Biochemist: The target is a phage protein from Burkholderiales.

Target sequence: MDIKTYLSEKRGRVSGLARAIGAFQSDVSAWKKGSRPVPVHFMAAIEFASGKQVTRREMRPDDWHLIWPEIADGEAGPAPGCLAEGASNC

Starting minibinder: SARRSAREVRNQSRRGRRLLRSYRRLYAEHLAAERPGLSPEEIEAFVSSIDFEGLSLHELRIAVRESKEWGDREGLSELEREVERALAAQ

In silico complex, binder last:
């Protein structure tokens, strides 16, 4: 979902997100209002803290592929769902 | 080969770390200007909480480009050229 929608959907999400990612609450409030863009250096942390309700792809729909090519290729980190104990080449 | 990989990692790591430290410094200077009520200790605590050294060069390129909206901060245009050069050398 859009970050503005996420921050507006429930009470305490502005303060909760600010605490979880180490951002100023006033900056998170500005993201909610749309008066200040989300810095790219917080976007991975926002994705994690939101439980993927807000994703890096959604925050950067036009250029996420250029910023995080490992997402575009799929297996950027350890593969949690398909543990390959052998010649697994997916 | 292993030699190429080790050399390539060292060059990218060293250059990348220098570029990330430069951006971290410019970010701290911007924060001090935007939030004059913050003490130097509060600025350092905030900047240290951000994992700048975990950023890729792709993320840093975007961060530097977007930071130009702070106005003409010293060194931002030079840093952008250095990051572009580092990416082109990958």
């Amino acid at each position: 979902m859009d970050i503005k929608t996420y921050l507006s959907e429930k009470r305490g999400r502005v303060s909760g997100l600010a605490r979880a990612i180490g951002a100023f609450q006033s900056d998170v409030s500005a993201w909610k209002k749309g008066s200040r863009p989300v810095p790219v250096h917080f976007m991975a942390a926002i994705e994690f803290a939101s439980g993927k309700q807000v994703t890096r792809r959604e925050m950067r729909p036009d250029d996420w592929h250029l910023i995080w090519p490992e997402i575009a290729d799929g297996e950027a980190g350890p593969a949690p769902g398909c543990l390959a104990e052998g010649a697994s080449n997916c | 080969s292993a030699r190429r990989s080790a050399r390539e990692v060292r060059n990218q790591s060293r250059r990348g770390r220098r570029l990330l430290r430069s951006y971290r410094r410019l970010y701290a200077e911007h924060l001090a200007a935007e939030r004059p009520g913050l003490s130097p200790e509060e600025i350092e605590a905030f900047v240290s909480s951000i994992d700048f050294e975990g950023l890729s060069l792709h993320e840093l390129r975007i961060a530097v480009r977007e930071s130009k909206e702070w106005g003409d901060r010293e060194g931002l245009s030079e840093l952008e050229r250095e990051v572009e050069r580092a990416l082109a050398a990958q």

All structures and outcomes here are computed predictions, with no experimental confirmation.

Round one is p.Ser49Arg in the binder's second helix, where serine grazes target Gly22. Would this variant lose predicted grip?

Structural biologist: No, its modelled grip tightens greatly, and it becomes the current lead. Arg49 hydrogen-bonds to the target's Arg19 backbone and rests against Gly22, while binder Tyr23 and Phe52 pick up target His41. A longer side chain probably bridges the gap better.

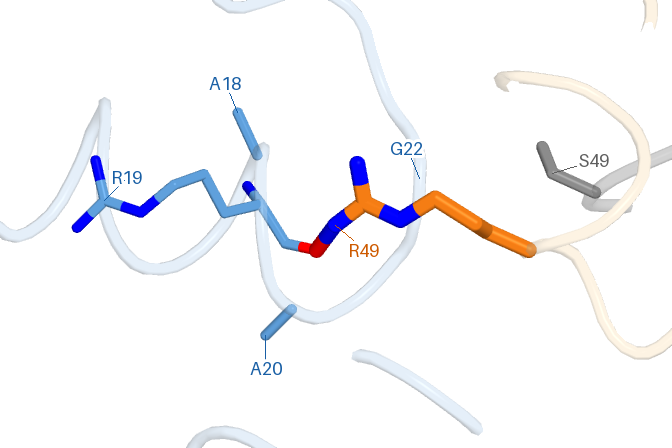
The edit p.Ser49Arg near target Arg19 and Gly22, with the old side chain gray, the new one orange and target residues blue. The close-ups each come from a single predicted structure, whose polar contacts are dashed; the discussion ignores those that don't recur across predictions.

Biochemist: Binder loop residue Arg35 touches target Phe24, hydrogen-bonds to Ser26 and pairs with Asp27, close to the target's positive Arg36. Would p.Arg35Met hurt predicted binding?

Structural biologist: Yes, it's predicted to hurt. Methionine keeps only the Phe24 contact. A greasy side chain may be poorly suited to these polar surroundings.

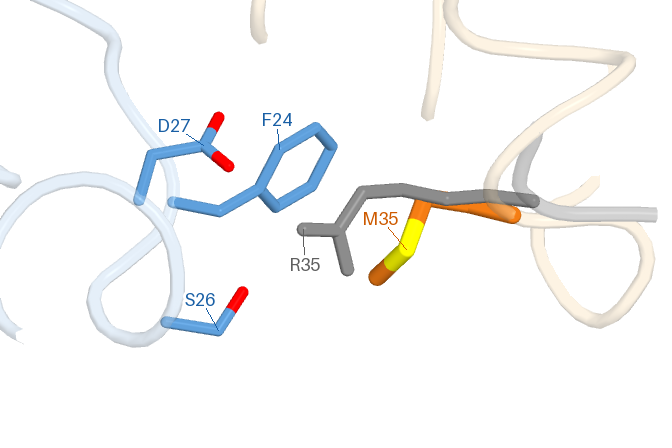
The edit p.Arg35Met with target Phe24, Ser26 and Asp27.

Biochemist: In the binder's second helix, Phe46 lies against target Phe24. Is p.Phe46Tyr tolerated without loss of predicted affinity?

Structural biologist: No, computed affinity drops. Tyrosine touches target Ala23 and Phe24 and hydrogen-bonds to the latter's backbone, but binder Tyr23 loses target His41. Accommodating the hydroxyl may cost more than it earns.

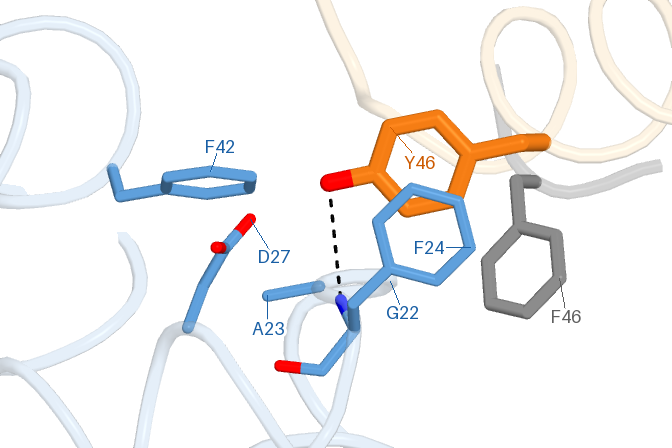
The edit p.Phe46Tyr with target Gly22, Ala23 and Phe24.

Biochemist: Glu34, in the binder's first helix, forms a salt bridge with target Arg36 but sits near negative Asp27. Would p.Glu34Ile loosen the modelled grip?

Structural biologist: Yes, it is expected to loosen. Isoleucine finds no stable target contact, suggesting that the lost attraction outweighs any relief from repulsion.

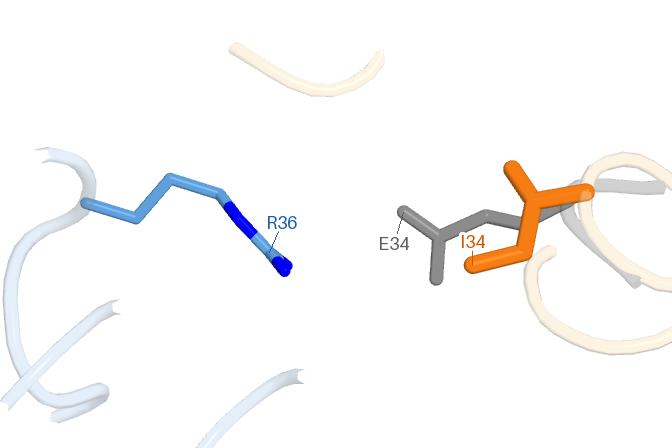
The edit p.Glu34Ile with target Arg36.

Biochemist: Glu66, in the binder's third helix, forms a salt bridge with target Arg60. Would p.Glu66Phe hurt how the binder is predicted to stick?

Structural biologist: Yes, it's predicted to hurt badly. The binder cannot be placed reliably, so its contacts are unknown. Replacing a charge partner with a bulky ring is the likely problem.

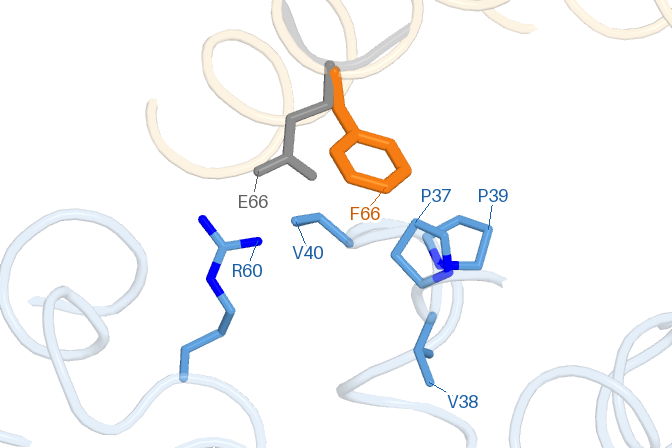
The edit p.Glu66Phe, laid onto the earlier design's pose, with target Val40 and Arg60.

Biochemist: On the same helix, Glu59 touches target Ile67 and Trp68, hydrogen-bonding to the latter. Does predicted affinity survive p.Glu59Arg?

Structural biologist: No, computed affinity falls sharply. Arginine touches both residues, bonds to the Ile67 backbone and pairs with target Glu70. However, the binder shifts, its Tyr23 leaving target His41 and its His58 leaving target Pro69. The new bonds apparently cannot repay that disruption and the missing Trp68 bond.

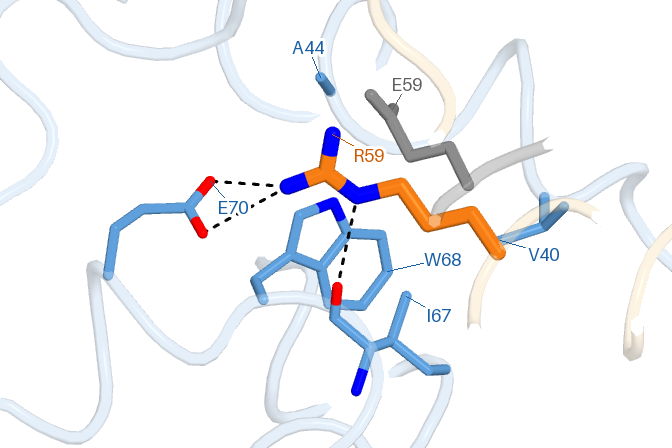
The edit p.Glu59Arg with target Ile67, Trp68 and Glu70.

Biochemist: Back to binder Arg35, which contacts target Phe24, Ser26 and Asp27. Would a p.Arg35Leu variant lose predicted grip?

Structural biologist: Yes, its modelled grip loosens. Leucine retains only Phe24, and binder Glu34 loses its bridge to target Arg36. Again, a hydrophobic residue seems unwelcome here.

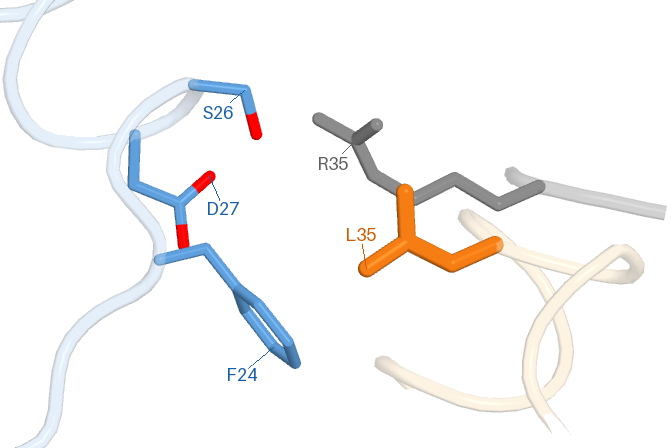
The edit p.Arg35Leu with target Phe24, Ser26 and Asp27.

Biochemist: Would p.Glu66Ser, putting a small polar residue in place of the binder's partner for target Arg60, hurt predicted binding?

Structural biologist: Yes, the predicted harm is large. Serine hardly reaches Arg60, while binder Arg49 and His58 lose target Gly22 and Pro69 respectively. With small and bulky replacements both suffering, the negative charge probably matters.

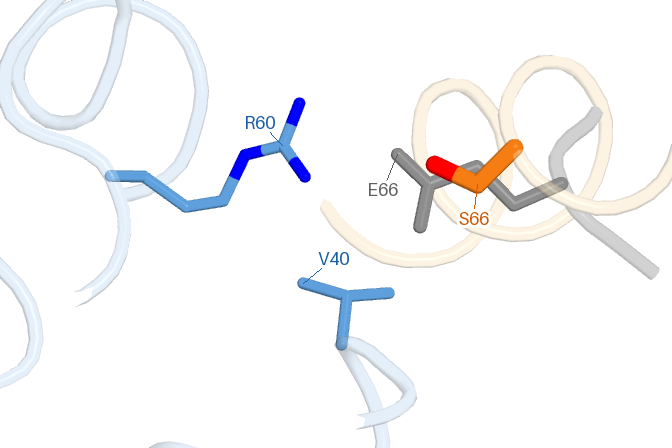
The edit p.Glu66Ser with target Val40 and Arg60.

Biochemist: Is p.Arg35Asn tolerated, given the binder arginine's contacts with target Phe24, Ser26 and Asp27?

Structural biologist: Yes, with predicted affinity about unchanged, though the current lead keeps arginine. Asparagine also retains only Phe24, so contacts don't explain its advantage over methionine and leucine. Polarity may matter more than particular bonds.

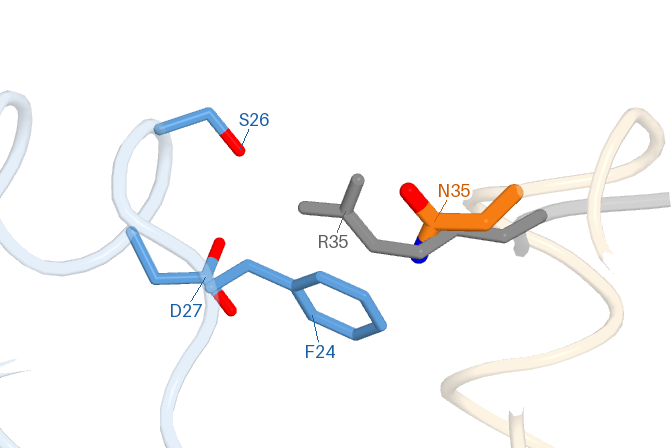
The edit p.Arg35Asn with target Phe24, Ser26 and Asp27.

Biochemist: Binder loop residue Leu38 leans on target Phe24. Would p.Leu38Glu weaken the modelled grip?

Structural biologist: No, it is predicted to tighten, and the edit joins the current lead. Glutamate still touches Phe24, while binder Ile62 loses target Val40. The contacts offer no clear explanation, though a charged residue may suit this loop better.

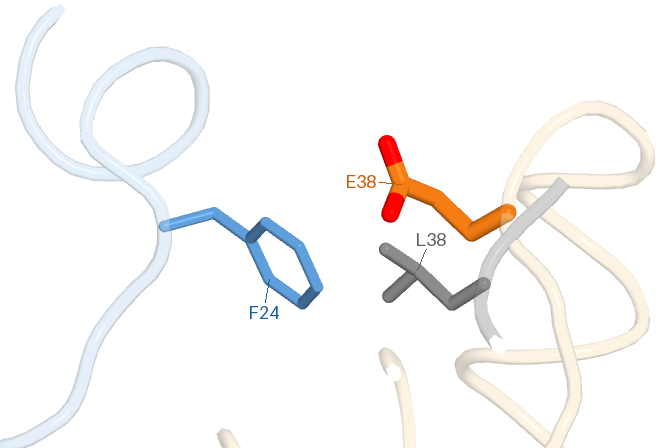
The edit p.Leu38Glu with target Phe24.

Biochemist: Binder Glu66 still pairs with target Arg60 and now lies near negative Asp63. Would p.Glu66Phe hurt predicted binding in this background?

Structural biologist: Yes, severe harm is predicted, again with no trustworthy placement of the binder. The salt bridge seems worth any repulsion from Asp63.

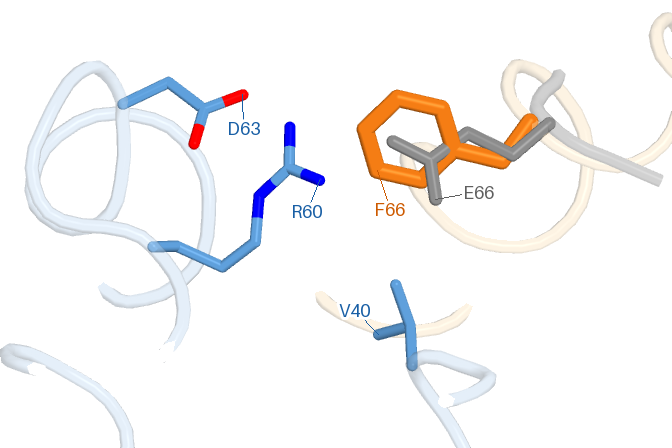
The edit p.Glu66Phe with target Val40, Arg60 and Asp63.

Biochemist: Ile62, in the binder's third helix, sits against target Ile67. Is p.Ile62Leu tolerated without loss of predicted affinity?

Structural biologist: No, much of the computed affinity is lost. Leucine keeps Ile67 and adds target Val40 and Arg60, and binder Phe46 gains target Gly22, so contacts don't account for it. Perhaps isoleucine's branching near the backbone fits better.

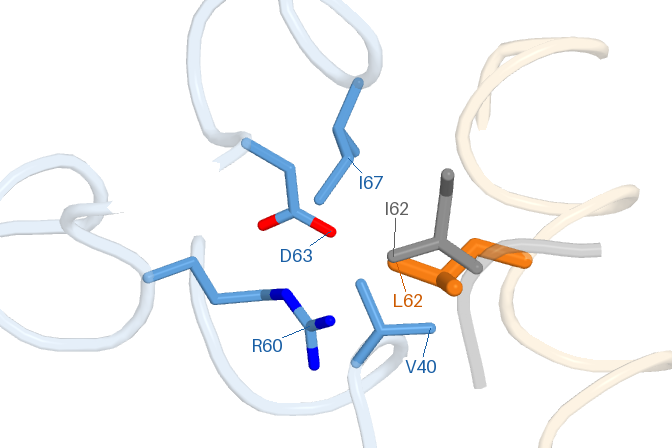
The edit p.Ile62Leu with target Val40, Arg60 and Ile67.

Biochemist: Binder Phe46 now rests on target Ala23 and Phe24. If p.Phe46Gln were made, would predicted grip slip?

Structural biologist: No, the modelled grip tightens, making this the current lead. Glutamine keeps the Phe24 contact and hydrogen-bonds to the backbone of target Gly22 and Ala23. Its flexible amide likely matches this target loop better than a ring does.

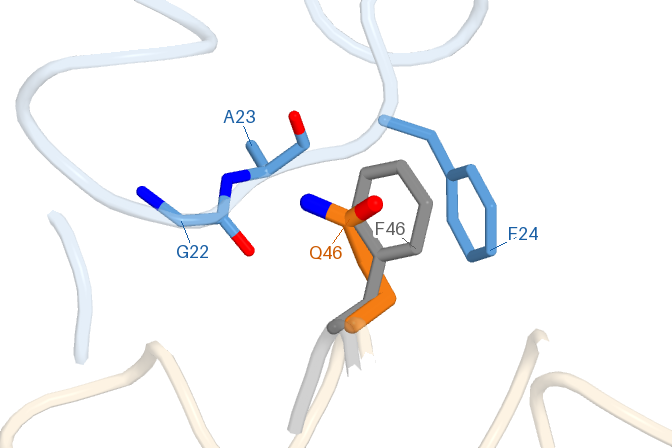
The edit p.Phe46Gln with target Gly22, Ala23 and Phe24.

Biochemist: With that glutamine bonded to target Gly22 and Ala23, would p.Gln46Glu hurt predicted binding?

Structural biologist: Yes, it's expected to hurt. Glutamate touches target Phe24 but loses the backbone bonds, and binder Leu31 leaves Phe24. The likely reason is that a carboxylate, unlike an amide, cannot donate hydrogen bonds to backbone carbonyls.

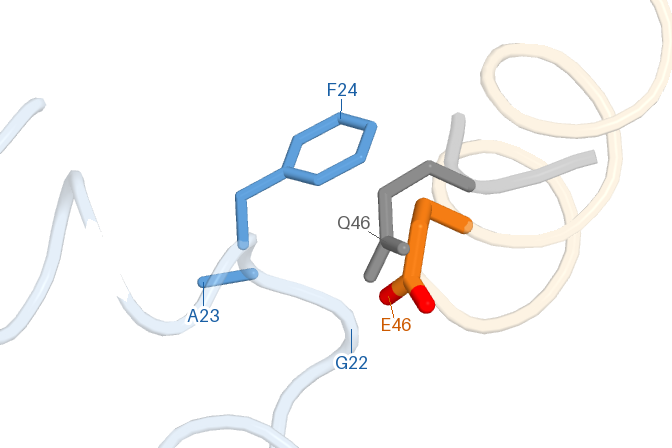
The edit p.Gln46Glu with target Gly22, Ala23 and Phe24.

Biochemist: Binder loop residue Phe52 touches target His41. Does p.Phe52Tyr preserve predicted affinity?

Structural biologist: No, computed affinity declines. Tyrosine makes no lasting target contact. Binder Ile50 trades target Gly22 and Phe42 for His41, and binder Glu42 replaces Ile43 against target Phe24. The added hydroxyl may unsettle the loop's packing.

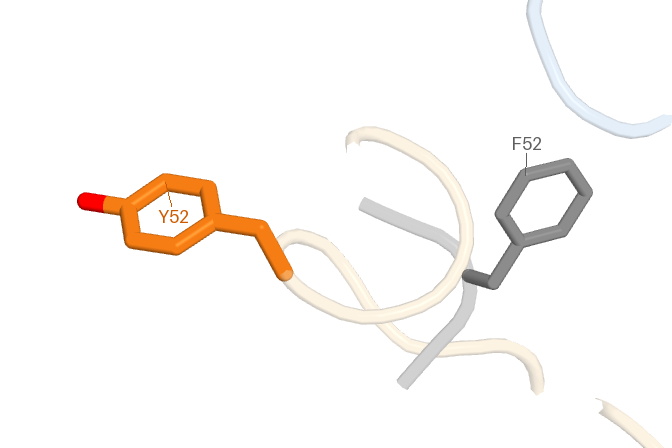
The edit p.Phe52Tyr, with the old binder laid onto the new pose.

Biochemist: Binder Arg49 hydrogen-bonds to the target's Arg19 backbone. Would reversing its charge with p.Arg49Glu cost predicted grip?

Structural biologist: No, the modelled grip stays about the same, and the current lead retains arginine. Glutamate only brushes target Ile21 and Gly22. Neither positive charge nor that bond seems essential now, so the earlier gain over serine may reflect length or helix stability.

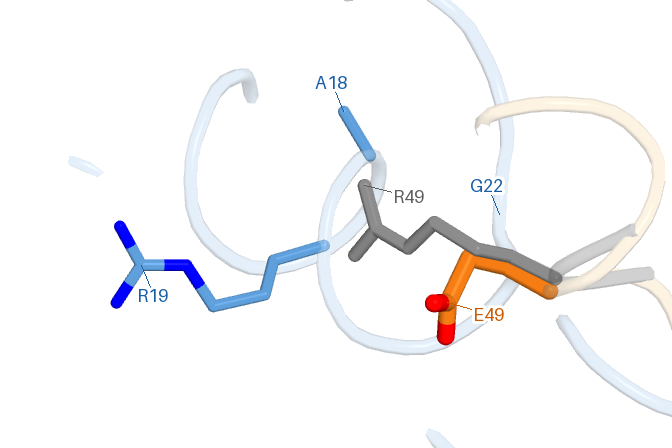
The edit p.Arg49Glu with target Ala18, Arg19 and Gly22.

Biochemist: Binder Glu59 lies against target Ile67 and hydrogen-bonds to Trp68. Would p.Glu59Phe hurt predicted binding?

Structural biologist: Yes, it's predicted to hurt greatly. The ring touches target Val40, His41 and Ile67 but abandons Trp68. Other contacts rearrange, with binder Gln46 losing its bond to target Ala23. Both replacements for Glu59 lose the Trp68 hydrogen bond, suggesting that it is an anchor.

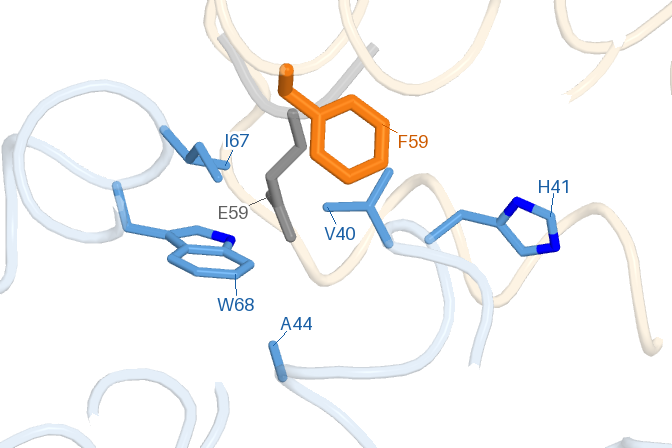
The edit p.Glu59Phe with target Val40, His41, Ile67 and Trp68.

Biochemist: Binder loop residue Ile50 nestles against target Gly22 and Phe42. Is p.Ile50Ser tolerated without loss of predicted affinity?

Structural biologist: No, modelled affinity falls. Serine hydrogen-bonds to the Gly22 backbone but gives up the packing. Binder Tyr27 gains target Phe42 and binder Ile62 regains target Val40, yet these apparently cannot replace isoleucine's hydrophobic bulk.

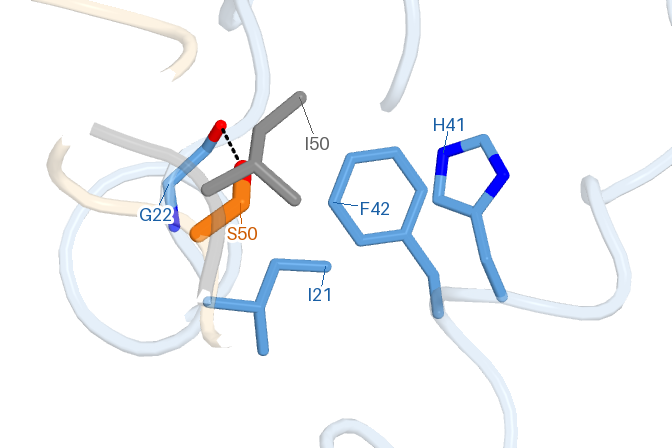
The edit p.Ile50Ser with target Gly22, His41 and Phe42.

Biochemist: Which design comes out best overall?

Structural biologist: The one carrying p.Leu38Glu + p.Phe46Gln + p.Ser49Arg. It is predicted to bind far better than the start, with a confidently modelled interface.

Final sequence: SARRSAREVRNQSRRGRRLLRSYRRLYAEHLAAERPGESPEEIEAQVSRIDFEGLSLHELRIAVRESKEWGDREGLSELEREVERALAAQ

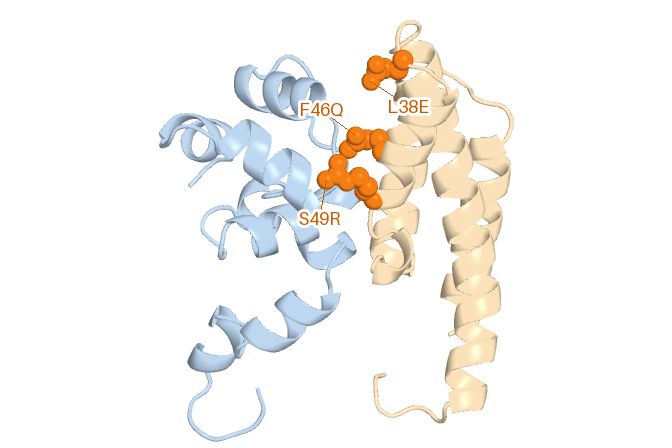
The whole final complex, with the target pale blue, the binder pale orange and side chains that differ from the start as orange spheres.

Biochemist: What does this target want from a binder?

Structural biologist: The predictions favor keeping three residues on the binder's third helix: Glu66 to pair with target Arg60, Glu59 to hydrogen-bond to target Trp68, and Ile62 to fit against target Ile67. They also favor hydrophobic binder residues Ile50 and Phe52 against target Phe42 and His41, with binder Tyr23 bonding to that histidine.

Around the target's Gly22 to Phe24 loop, the preferred binder side chains include an amide at 46, glutamate at 38, a polar residue at 35 and a long one of either charge at 49. Nearby, binder Glu34 is best left paired with target Arg36.

The predictions disfavor hydrophobic replacements at binder positions 34, 35, 59 and 66, arginine at 59, serine at 50 or 66, and an acid at 46. Even modest edits, such as tyrosine at 46 or 52 and leucine at 62, cost predicted affinity, sometimes despite adding contacts.